The target is an Actinomycetes protein containing a phage integrase N-terminal SAM-like domain. The binding site is a mostly helical surface, rich in arginine and lysine.

Target sequence: METILLAPSASLPVEDRLHLAIAAYLARYKDLSRKHAATDLRAFVSWCQERGLQPLQAQRPHIELYVRWMQEQARYKPSTVSRRLSVVIGFFRTCVIDGVLEHSPADYVRRPHVPPESPTLA

The binder is a 122-residue nanobody, which starts as: QVQLQESGGGLVQAGGSLRLSCAASGTTFFLVDMGWYRQAPGKERELVASISFEGSTNYADSVKGRFTISRDNAKNTVYLQMNSLKPEDTAVYYCAVLGGGGGDDYDDPDYWGQGTQVTVSS

Modelled complex:
């Protein structure tokens, strides 16, 4: 069994690499924003896991399928779909910045239209 | 698919203790907020305790000082240690995953276990 060391992330088991990448992304948030970002990112990771897809191996078509799944199967509000996609995009950008990935699979994902939300007048 | 399995319920004398466990699968547990709820006969289900993915805890006033929620990310398990039990603690106790739905309700339960009965006799 491989011993866990203070080695660079590339030498870690796959699960540990994912956990470190997620922790690095979440470190940019505080308090309630971190909780929300963690929840939104968990949705993507769970979607991948249910389909046997490793999140760090996702490609652009997988991310577009995730958006479609959120719209058509999970039936999330358009604003939720947009927010959760933004978290996924930010996660993969952080992976590129931190050298976990060479390229982001999310760079050219088409963003769904989000109708303006009707404000509630108080 | 998220699945939650509660265990540890049973019959106990007033003043006694029980420890409930909830094993989670099908979710990225280290990113999930968890809660324990209870429902007494003829009453609405109520939050007993919650724990964030970072370990921050919250308790209903009726159980503060007597109950302790904790988590073990290595075992994908959340616990509820119930001390100084009273007959009014009698209920079905449910484990829940919080904030996984498609909205702004990050603290709302999204997935539920089947429940475990706790009965406290006088």
């Amino acid at each position: 069994m491989e011993t866990i060391l203070l080695a660079p992330s590339a030498s870690l088991p796959v699960e540990d690499r994912l956990h470190l990448a997620i922790a690095a992304y979440l470190a940019r948030y505080k308090d309630l924003s971190r909780k929300h970002a963690a929840t939104d990112l968990r949705a993507f990771v769970s979607w991948c896991q249910e389909r046997g897809l490793q999140p760090l191996q996702a490609q652009r078509p997988h991310i577009e399928l995730y958006v479609r799944w959120m719209q058509e199967q999970a039936r999330y509000k358009p604003s939720t779909v947009s927010r959760r996609l933004s978290v996924v995009i930010g996660f993969f950008r952080t992976c590129v910045i931190d050298g976990v990935l060479e390229h982001s699979p999310a760079d050219y994902v088409r963003r769904p239209h989000v109708p303006p939300e009707s404000p509630t007048l108080a | 698919q998220v699945q939650l399995q509660e265990s540890g319920g049973g019959l106990v004398q007033a003043g006694g203790s029980l420890r409930l466990s909830c094993a989670a699968s099908g979710t990225t547990f280290f990113l999930v907020d968890m809660g324990w709820y209870r429902q007494a006969p003829g009453k609405e289900r109520e939050l007993v305790a919650s724990i964030s993915f970072e370990g921050s805890t919250n308790y209903a006033d009726s159980v503060k000082g007597r109950f302790t929620i904790s988590r073990d990310n290595a075992k994908n398990t959340v616990y509820l240690q119930m001390n100084s039990l009273k007959p009014e603690d009698t209920a079905v106790y449910y484990c829940a995953v919080l904030g996984g739905g498609g909205g702004d309700d990050y603290d709302d339960p999204d997935y539920w276990g089947q429940g475990t009965q706790v009965t406290v006799s006088s």

Numbering runs sequentially along each chain and follows no antibody scheme. At the start, the binder's CDR1 loop lies against target His19, Ile22, Lys35, Arg42 and Val45. CDR2 meets Leu26, Arg34 and Ala38, while CDR3 reaches Lys35, His36, Thr39, Asp40, Arg83 and Arg84. All structures and binding outcomes here are computed, not measured. Each variant is compared with its parent, the best design up to that point.

Binder Asp33, in CDR1, forms a salt bridge with target Lys35. How does the D33S variant stack up against the starting design?

It is far ahead in predicted binding and becomes the parent. Ser33 only grazes Lys35, so the contacts alone do not explain the gain. Binder Asp107 also pairs with that lysine, and burying another carboxylate nearby may cost more than it returns.

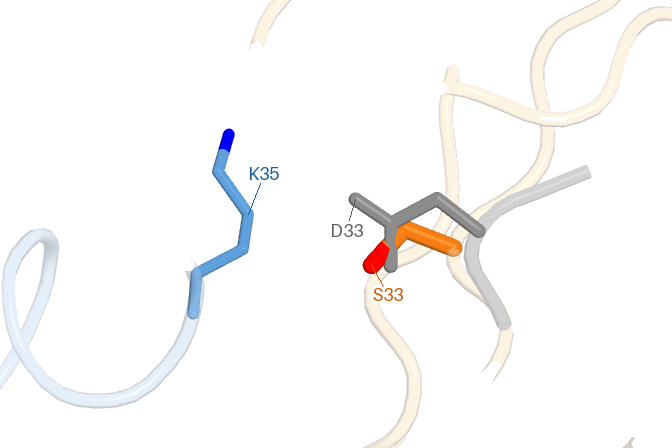
D33S beside target Lys35, with the old side chain gray, the new one orange and the target residue blue. Only one of the repeated predictions is pictured each time, with dashes for its possible hydrogen bonds; the text follows the consensus of the predictions, so the two can differ.

In CDR2, binder Glu54 makes a salt bridge with target Arg34. Briefly, what does E54D do to binding?

It has essentially no predicted effect, and the parent stays. The shorter Asp54 keeps no lasting contact with the target, which suggests that this bridge contributes little.

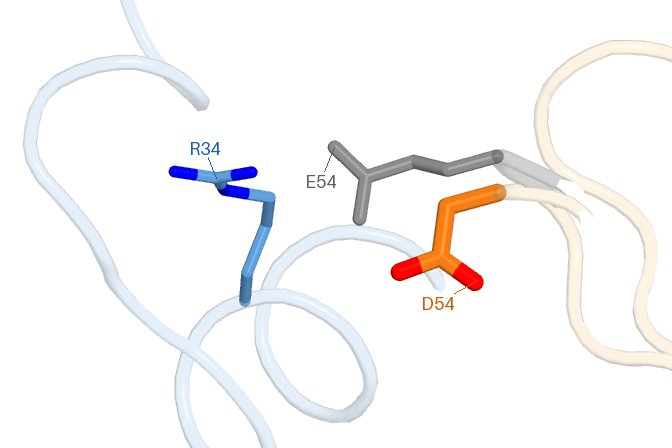
E54D with target Arg34.

Binder Phe53 rests on target Leu26, Arg34 and Ala38. Binder Tyr106 lies against His36, Thr39 and Asp40 and hydrogen-bonds to Asp40 and Arg83. Are F53W and Y106K together favourable for binding?

No, they are predicted to be highly unfavourable, and neither is kept. The variant cannot be placed reliably on the target. Tryptophan may be too bulky, or lysine may fail to replace the tyrosine ring, but the two effects cannot be separated.

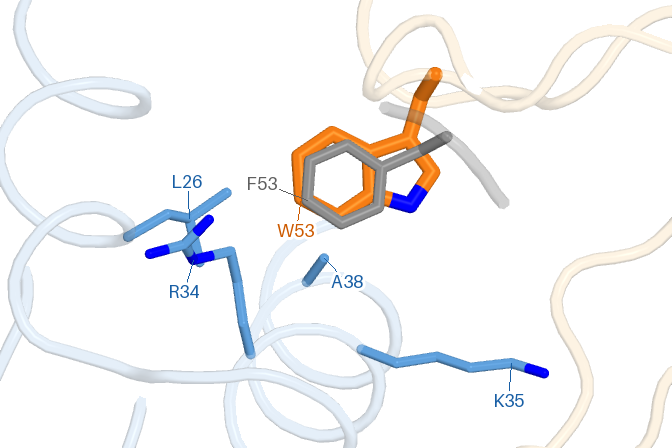
F53W with target Leu26, Arg34, Lys35 and Ala38.

Binder Phe30 sits against target His19 and Ile22, while Asp110 in CDR3 only brushes target Arg42. In what direction, if any, would F30Y with D110E move binding?

Predicted binding moves upward, and both changes join D33S in the parent. Tyr30 keeps the same packing partners, and Glu110 forms a salt bridge with Arg42. Glutamate's extra reach is a plausible cause, though neither change is tested alone.

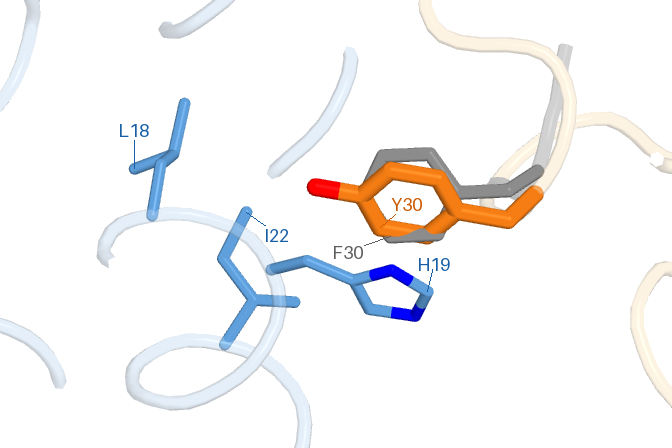
F30Y with target Leu18, His19 and Ile22.

Binder Leu31, in CDR1, nestles among target Ile22, Ala38 and Arg42. Would L31A help or hurt the interaction?

It is predicted to hurt badly, so Leu31 stays. No dependable bound arrangement emerges. Alanine's methyl group probably leaves empty a hydrophobic space that leucine fills.

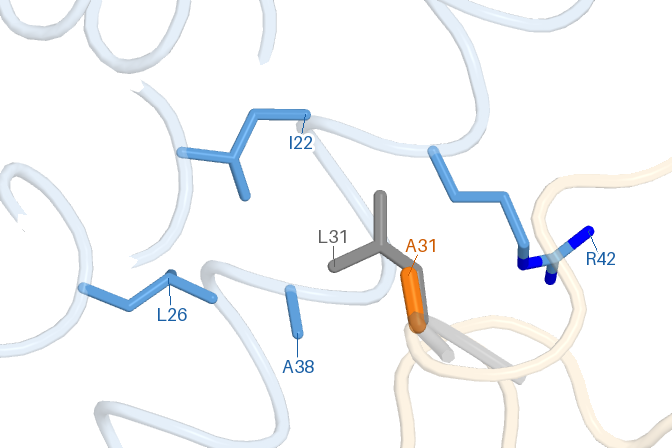
L31A laid onto the parent's pose, with target Ile22, Leu26, Ala38 and Arg42.

In the current parent, binder Glu54 both leans on target Arg34 and pairs with its charge. How does E54D compare in this setting?

Predicted binding is roughly level, and Glu54 is retained. Asp54 hardly reaches Arg34, again suggesting that this pairing is dispensable.

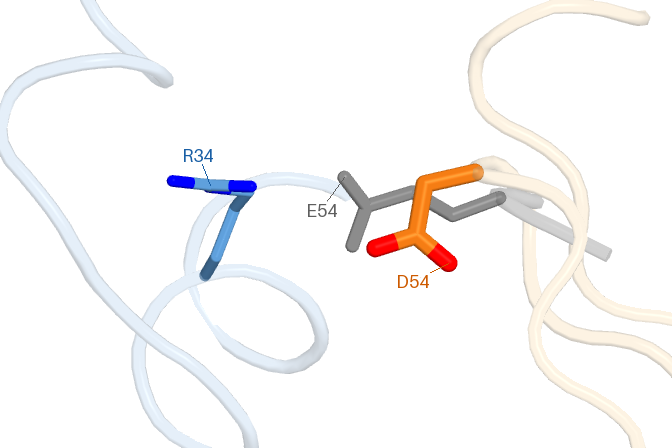
E54D next to target Arg34.

Binder Tyr106, in CDR3, lies across target His36, Thr39, Asp40 and Arg83, hydrogen-bonding to Asp40 and Arg83. What is the effect of Y106R?

It impairs predicted binding and is dropped. Arg106 makes a salt bridge with Asp40, hydrogen-bonds to His36 and presses against His36 and Arg83. Repulsion from Arg83, together with the lost ring packing against Thr39, probably outweighs the new bonds.

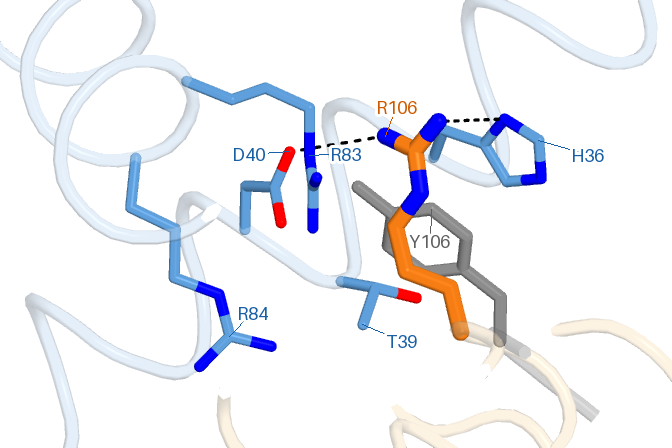
Y106R with target His36, Thr39, Asp40, Arg83 and Arg84.

Binder Val97, at the base of CDR3, makes only glancing contact with target Arg42. Is V97Y a favourable change?

No, the prediction is strongly unfavourable, and the parent stands. The variant has no convincing docked position. A large ring here may crowd Arg42 or disturb how the binder's own loops sit.

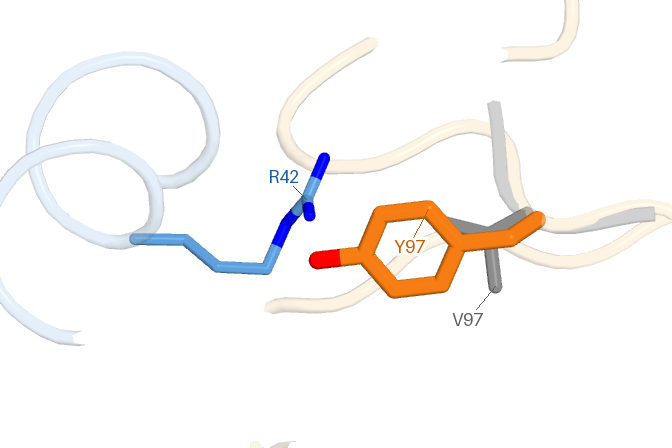
V97Y laid onto the parent's pose, with target Arg42.

Binder Gly102, within CDR3's run of glycines, makes a backbone hydrogen bond to target Thr80. Which way, if at all, would G102I move binding?

Modelled binding moves downward, so the glycine stays. Ile102 loses the Thr80 bond and merely skims target Ala74, Arg75 and Lys77. A branched side chain likely restricts a backbone shape that glycine adopts easily.

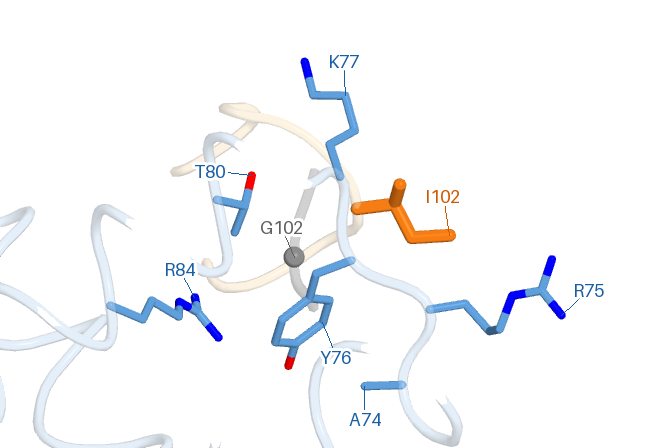
G102I with target Ala74, Arg75, Tyr76, Lys77, Thr80 and Arg84.

G102W replaces the same glycine, the backbone partner of target Thr80, with tryptophan. Would that help or hurt?

It hurts predicted binding severely and is discarded. With no trustworthy model of the complex, the cause is uncertain, but both substitutions suggest that this part of the loop needs to be small or flexible.

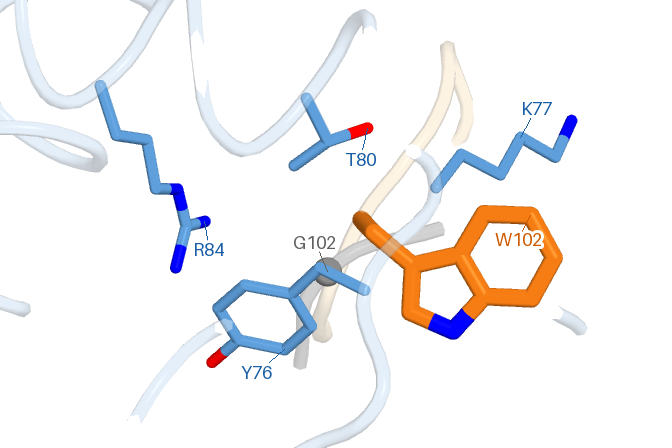
G102W with target Tyr76, Lys77, Thr80 and Arg84.

Binder Thr28, in CDR1, hydrogen-bonds to target Gln49, and binder Asp104, in CDR3, just reaches target Lys77. How does a variant with T28N and D104W measure up to the parent?

It falls far behind in predicted binding and is set aside, with its placement unresolved. Asparagine may upset the Gln49 bond, or tryptophan may be a poor trade for an acid near a basic surface. Either or both could be responsible.

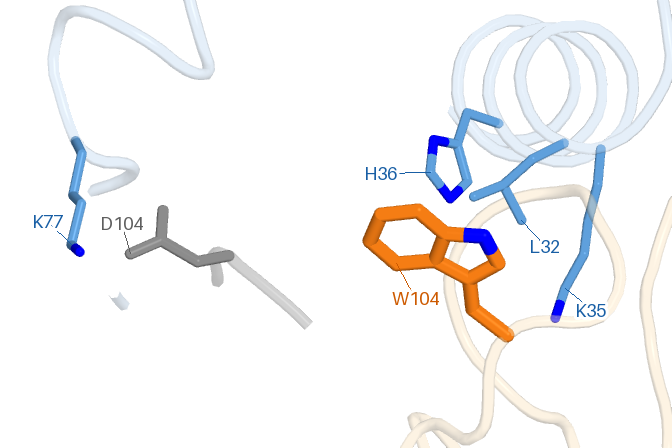
D104W laid onto the parent's pose, with target Leu32, Lys35, His36 and Lys77.

Binder Phe53 is seated among target Leu26, Arg34, Lys35 and Ala38, and binder Glu110 forms a salt bridge with Arg42. In short, what do F53Y and E110D do to binding?

Together they are predicted to impair it greatly, and the parent is unchanged. No clear binding mode is found. The added hydroxyl may fit poorly in a largely nonpolar seat, and the shorter acid may engage Arg42 less well, but neither effect is isolated.

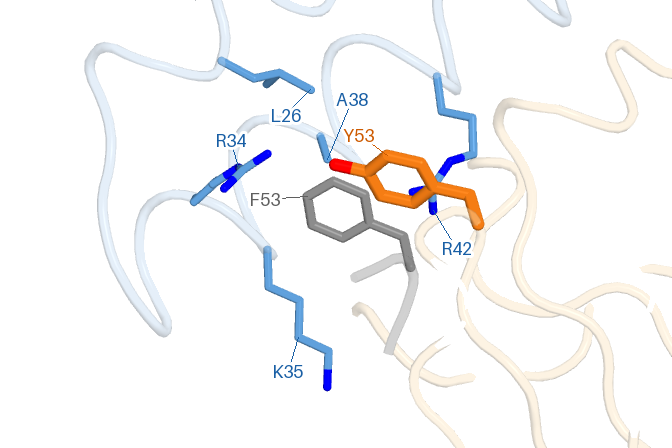
F53Y with target Leu26, Arg34, Lys35, Ala38 and Arg42.

Binder Gly99, in CDR3, lightly contacts target Thr39, Arg42 and Arg84. Could G99Y be counted as favourable for binding?

No, it is computed to be very unfavourable and is not carried forward. The complex cannot be modelled with confidence. The loop may pass too close to the target here to admit a ring.

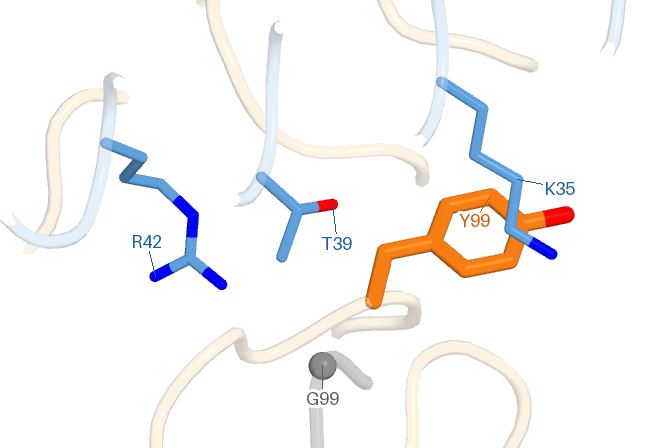
G99Y with target Lys35, Thr39 and Arg42.

Binder Leu31 occupies the space between target Ile22, Ala38 and Arg42. In what direction would L31Y shift binding, if it shifts at all?

Predicted binding drops sharply, and leucine is kept. Tyr31 hydrogen-bonds to target His19, including its backbone, and lies against His19, Ile22 and Leu26. Meanwhile binder Tyr30 loses its packing against Ile22, Phe53 its packing against Lys35, and Leu98 its backbone hydrogen bond to Arg42. The larger ring seems to gain contacts by unsettling others. Taken with L31A, this points to a space sized for leucine.

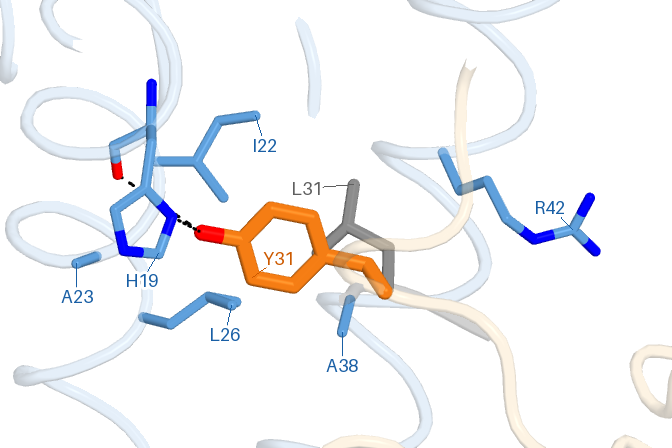
L31Y with target His19, Ile22, Ala23, Leu26, Ala38 and Arg42.

Binder Tyr30, in CDR1, covers target His19 and Ile22. Does Y30R help or hurt the interaction?

It is expected to hurt a great deal, so Tyr30 remains. No reliable bound structure results. Phenylalanine and tyrosine both sit well here, so the patch probably prefers an aromatic ring to a flexible, positively charged chain.

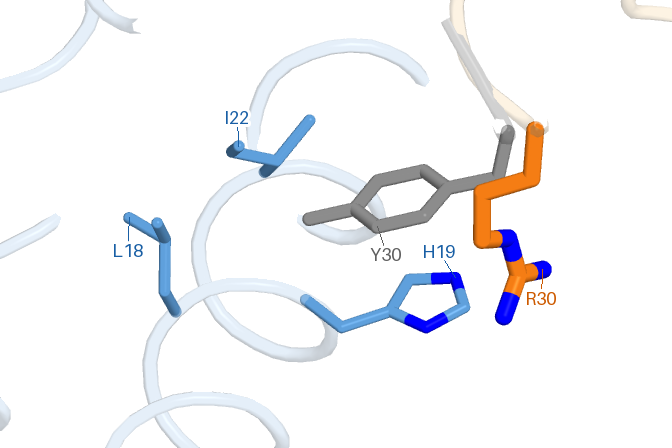
Y30R laid onto the parent's pose, with target Leu18, His19 and Ile22.

Binder Gly101, in CDR3, makes faint contact with target Tyr76 and Arg84. How does the G101V variant stack up against the parent?

It comes out ahead in predicted binding and becomes the new parent. Val101 itself only brushes Tyr76, but binder Gly103 gains a backbone hydrogen bond to target Arg83 as Gly102 loses its bond to Thr80. The benefit may therefore come from reshaping or stiffening the loop.

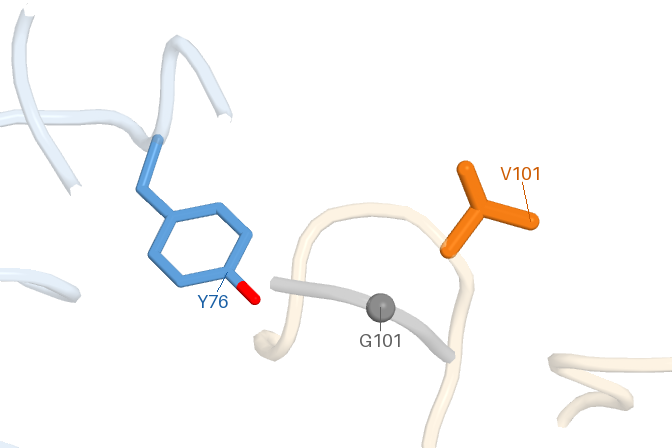
G101V with target Tyr76.

Binder Gly102 now just skirts target Tyr76 and Thr80, while binder Glu110 holds its salt bridge with Arg42. What do G102K and E110D mean for binding?

They greatly impair it in the prediction, and neither is adopted. Lys102 scarcely meets Tyr76, and Asp110 still bridges to Arg42. Binder Thr28 even gains a hydrogen bond to target Gln49, and binder Val32 gains packing against Arg42, so the contacts do not explain the loss. A cost for replacing Gly102 would fit the other variants there, although E110D may contribute.

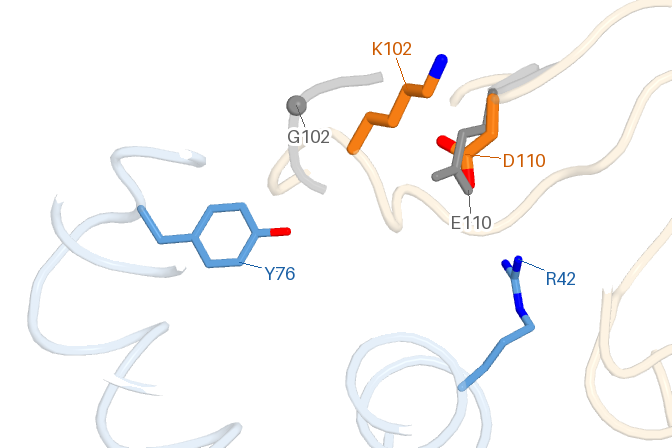
G102K and E110D with target Arg42 and Tyr76, the parent laid onto the variant's pose.

Binder Gly103 hydrogen-bonds through its backbone to target Arg83. Is G103A favourable for binding?

No, it is predicted to be highly unfavourable, and the glycine is retained. Ala103 loses that bond and only grazes target Thr80 and Arg83. New packing of binder Val32 against Arg42 and Val101 against Tyr76 does not compensate. Even a methyl group may disfavour the backbone shape that reaches Arg83.

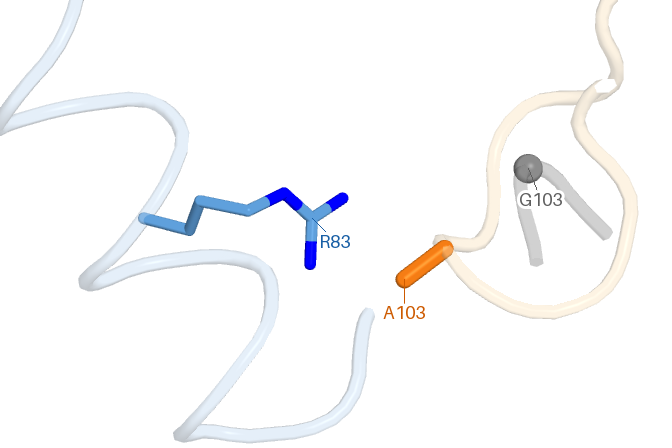
G103A with target Arg83, the parent laid onto the variant's pose.

The best design overall carries F30Y, D33S, G101V and D110E. Its predicted binding is far better than that of the starting nanobody, and its interface is modelled with confidence.

Final sequence: QVQLQESGGGLVQAGGSLRLSCAASGTTFYLVSMGWYRQAPGKERELVASISFEGSTNYADSVKGRFTISRDNAKNTVYLQMNSLKPEDTAVYYCAVLGGVGGDDYDDPEYWGQGTQVTVSS

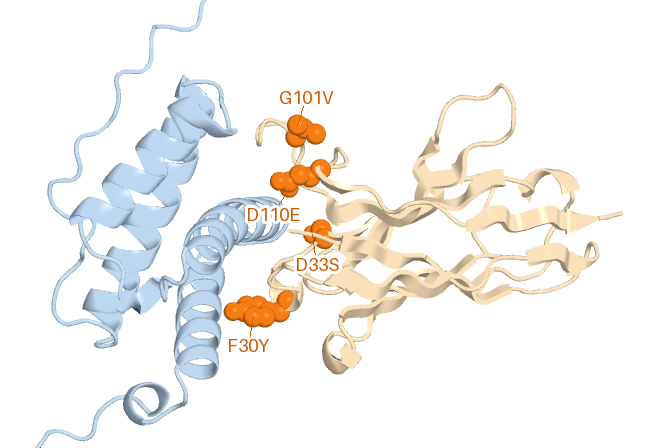
The whole final complex, with the target pale blue, the binder pale orange and the side chains that differ from the start as orange spheres.

For this target, the predictions favour closely fitted hydrophobic and aromatic side chains along the helices. Binder position 30 suits an aromatic ring over target His19 and Ile22, and position 31 suits leucine against Ile22, Ala38 and Arg42. Position 106 suits tyrosine, which combines packing with hydrogen bonds to target Asp40 and Arg83. Binder Phe53 covers target Leu26, Arg34, Lys35 and Ala38 and seems worth keeping, though its replacements are tested only alongside other changes.

Around these, the favoured design sets acids against the target's bases: binder Glu110 with Arg42, Asp107 with Lys35, Asp104 with Lys77 and Glu54 with Arg34. Not every salt bridge pays, since position 54 does about as well with aspartate, and position 33 does far better with serine than with an acid. In CDR3, the predictions favour valine at 101 followed by glycines at 102 and 103, with the backbones of binder Leu98 and Gly103 bonding to target Arg42 and Arg83 respectively. They argue against bulky rings at binder positions 97 and 99, a much smaller or larger residue at 31, side chains at 102 or 103, and positive charges in place of the rings at 30 and 106.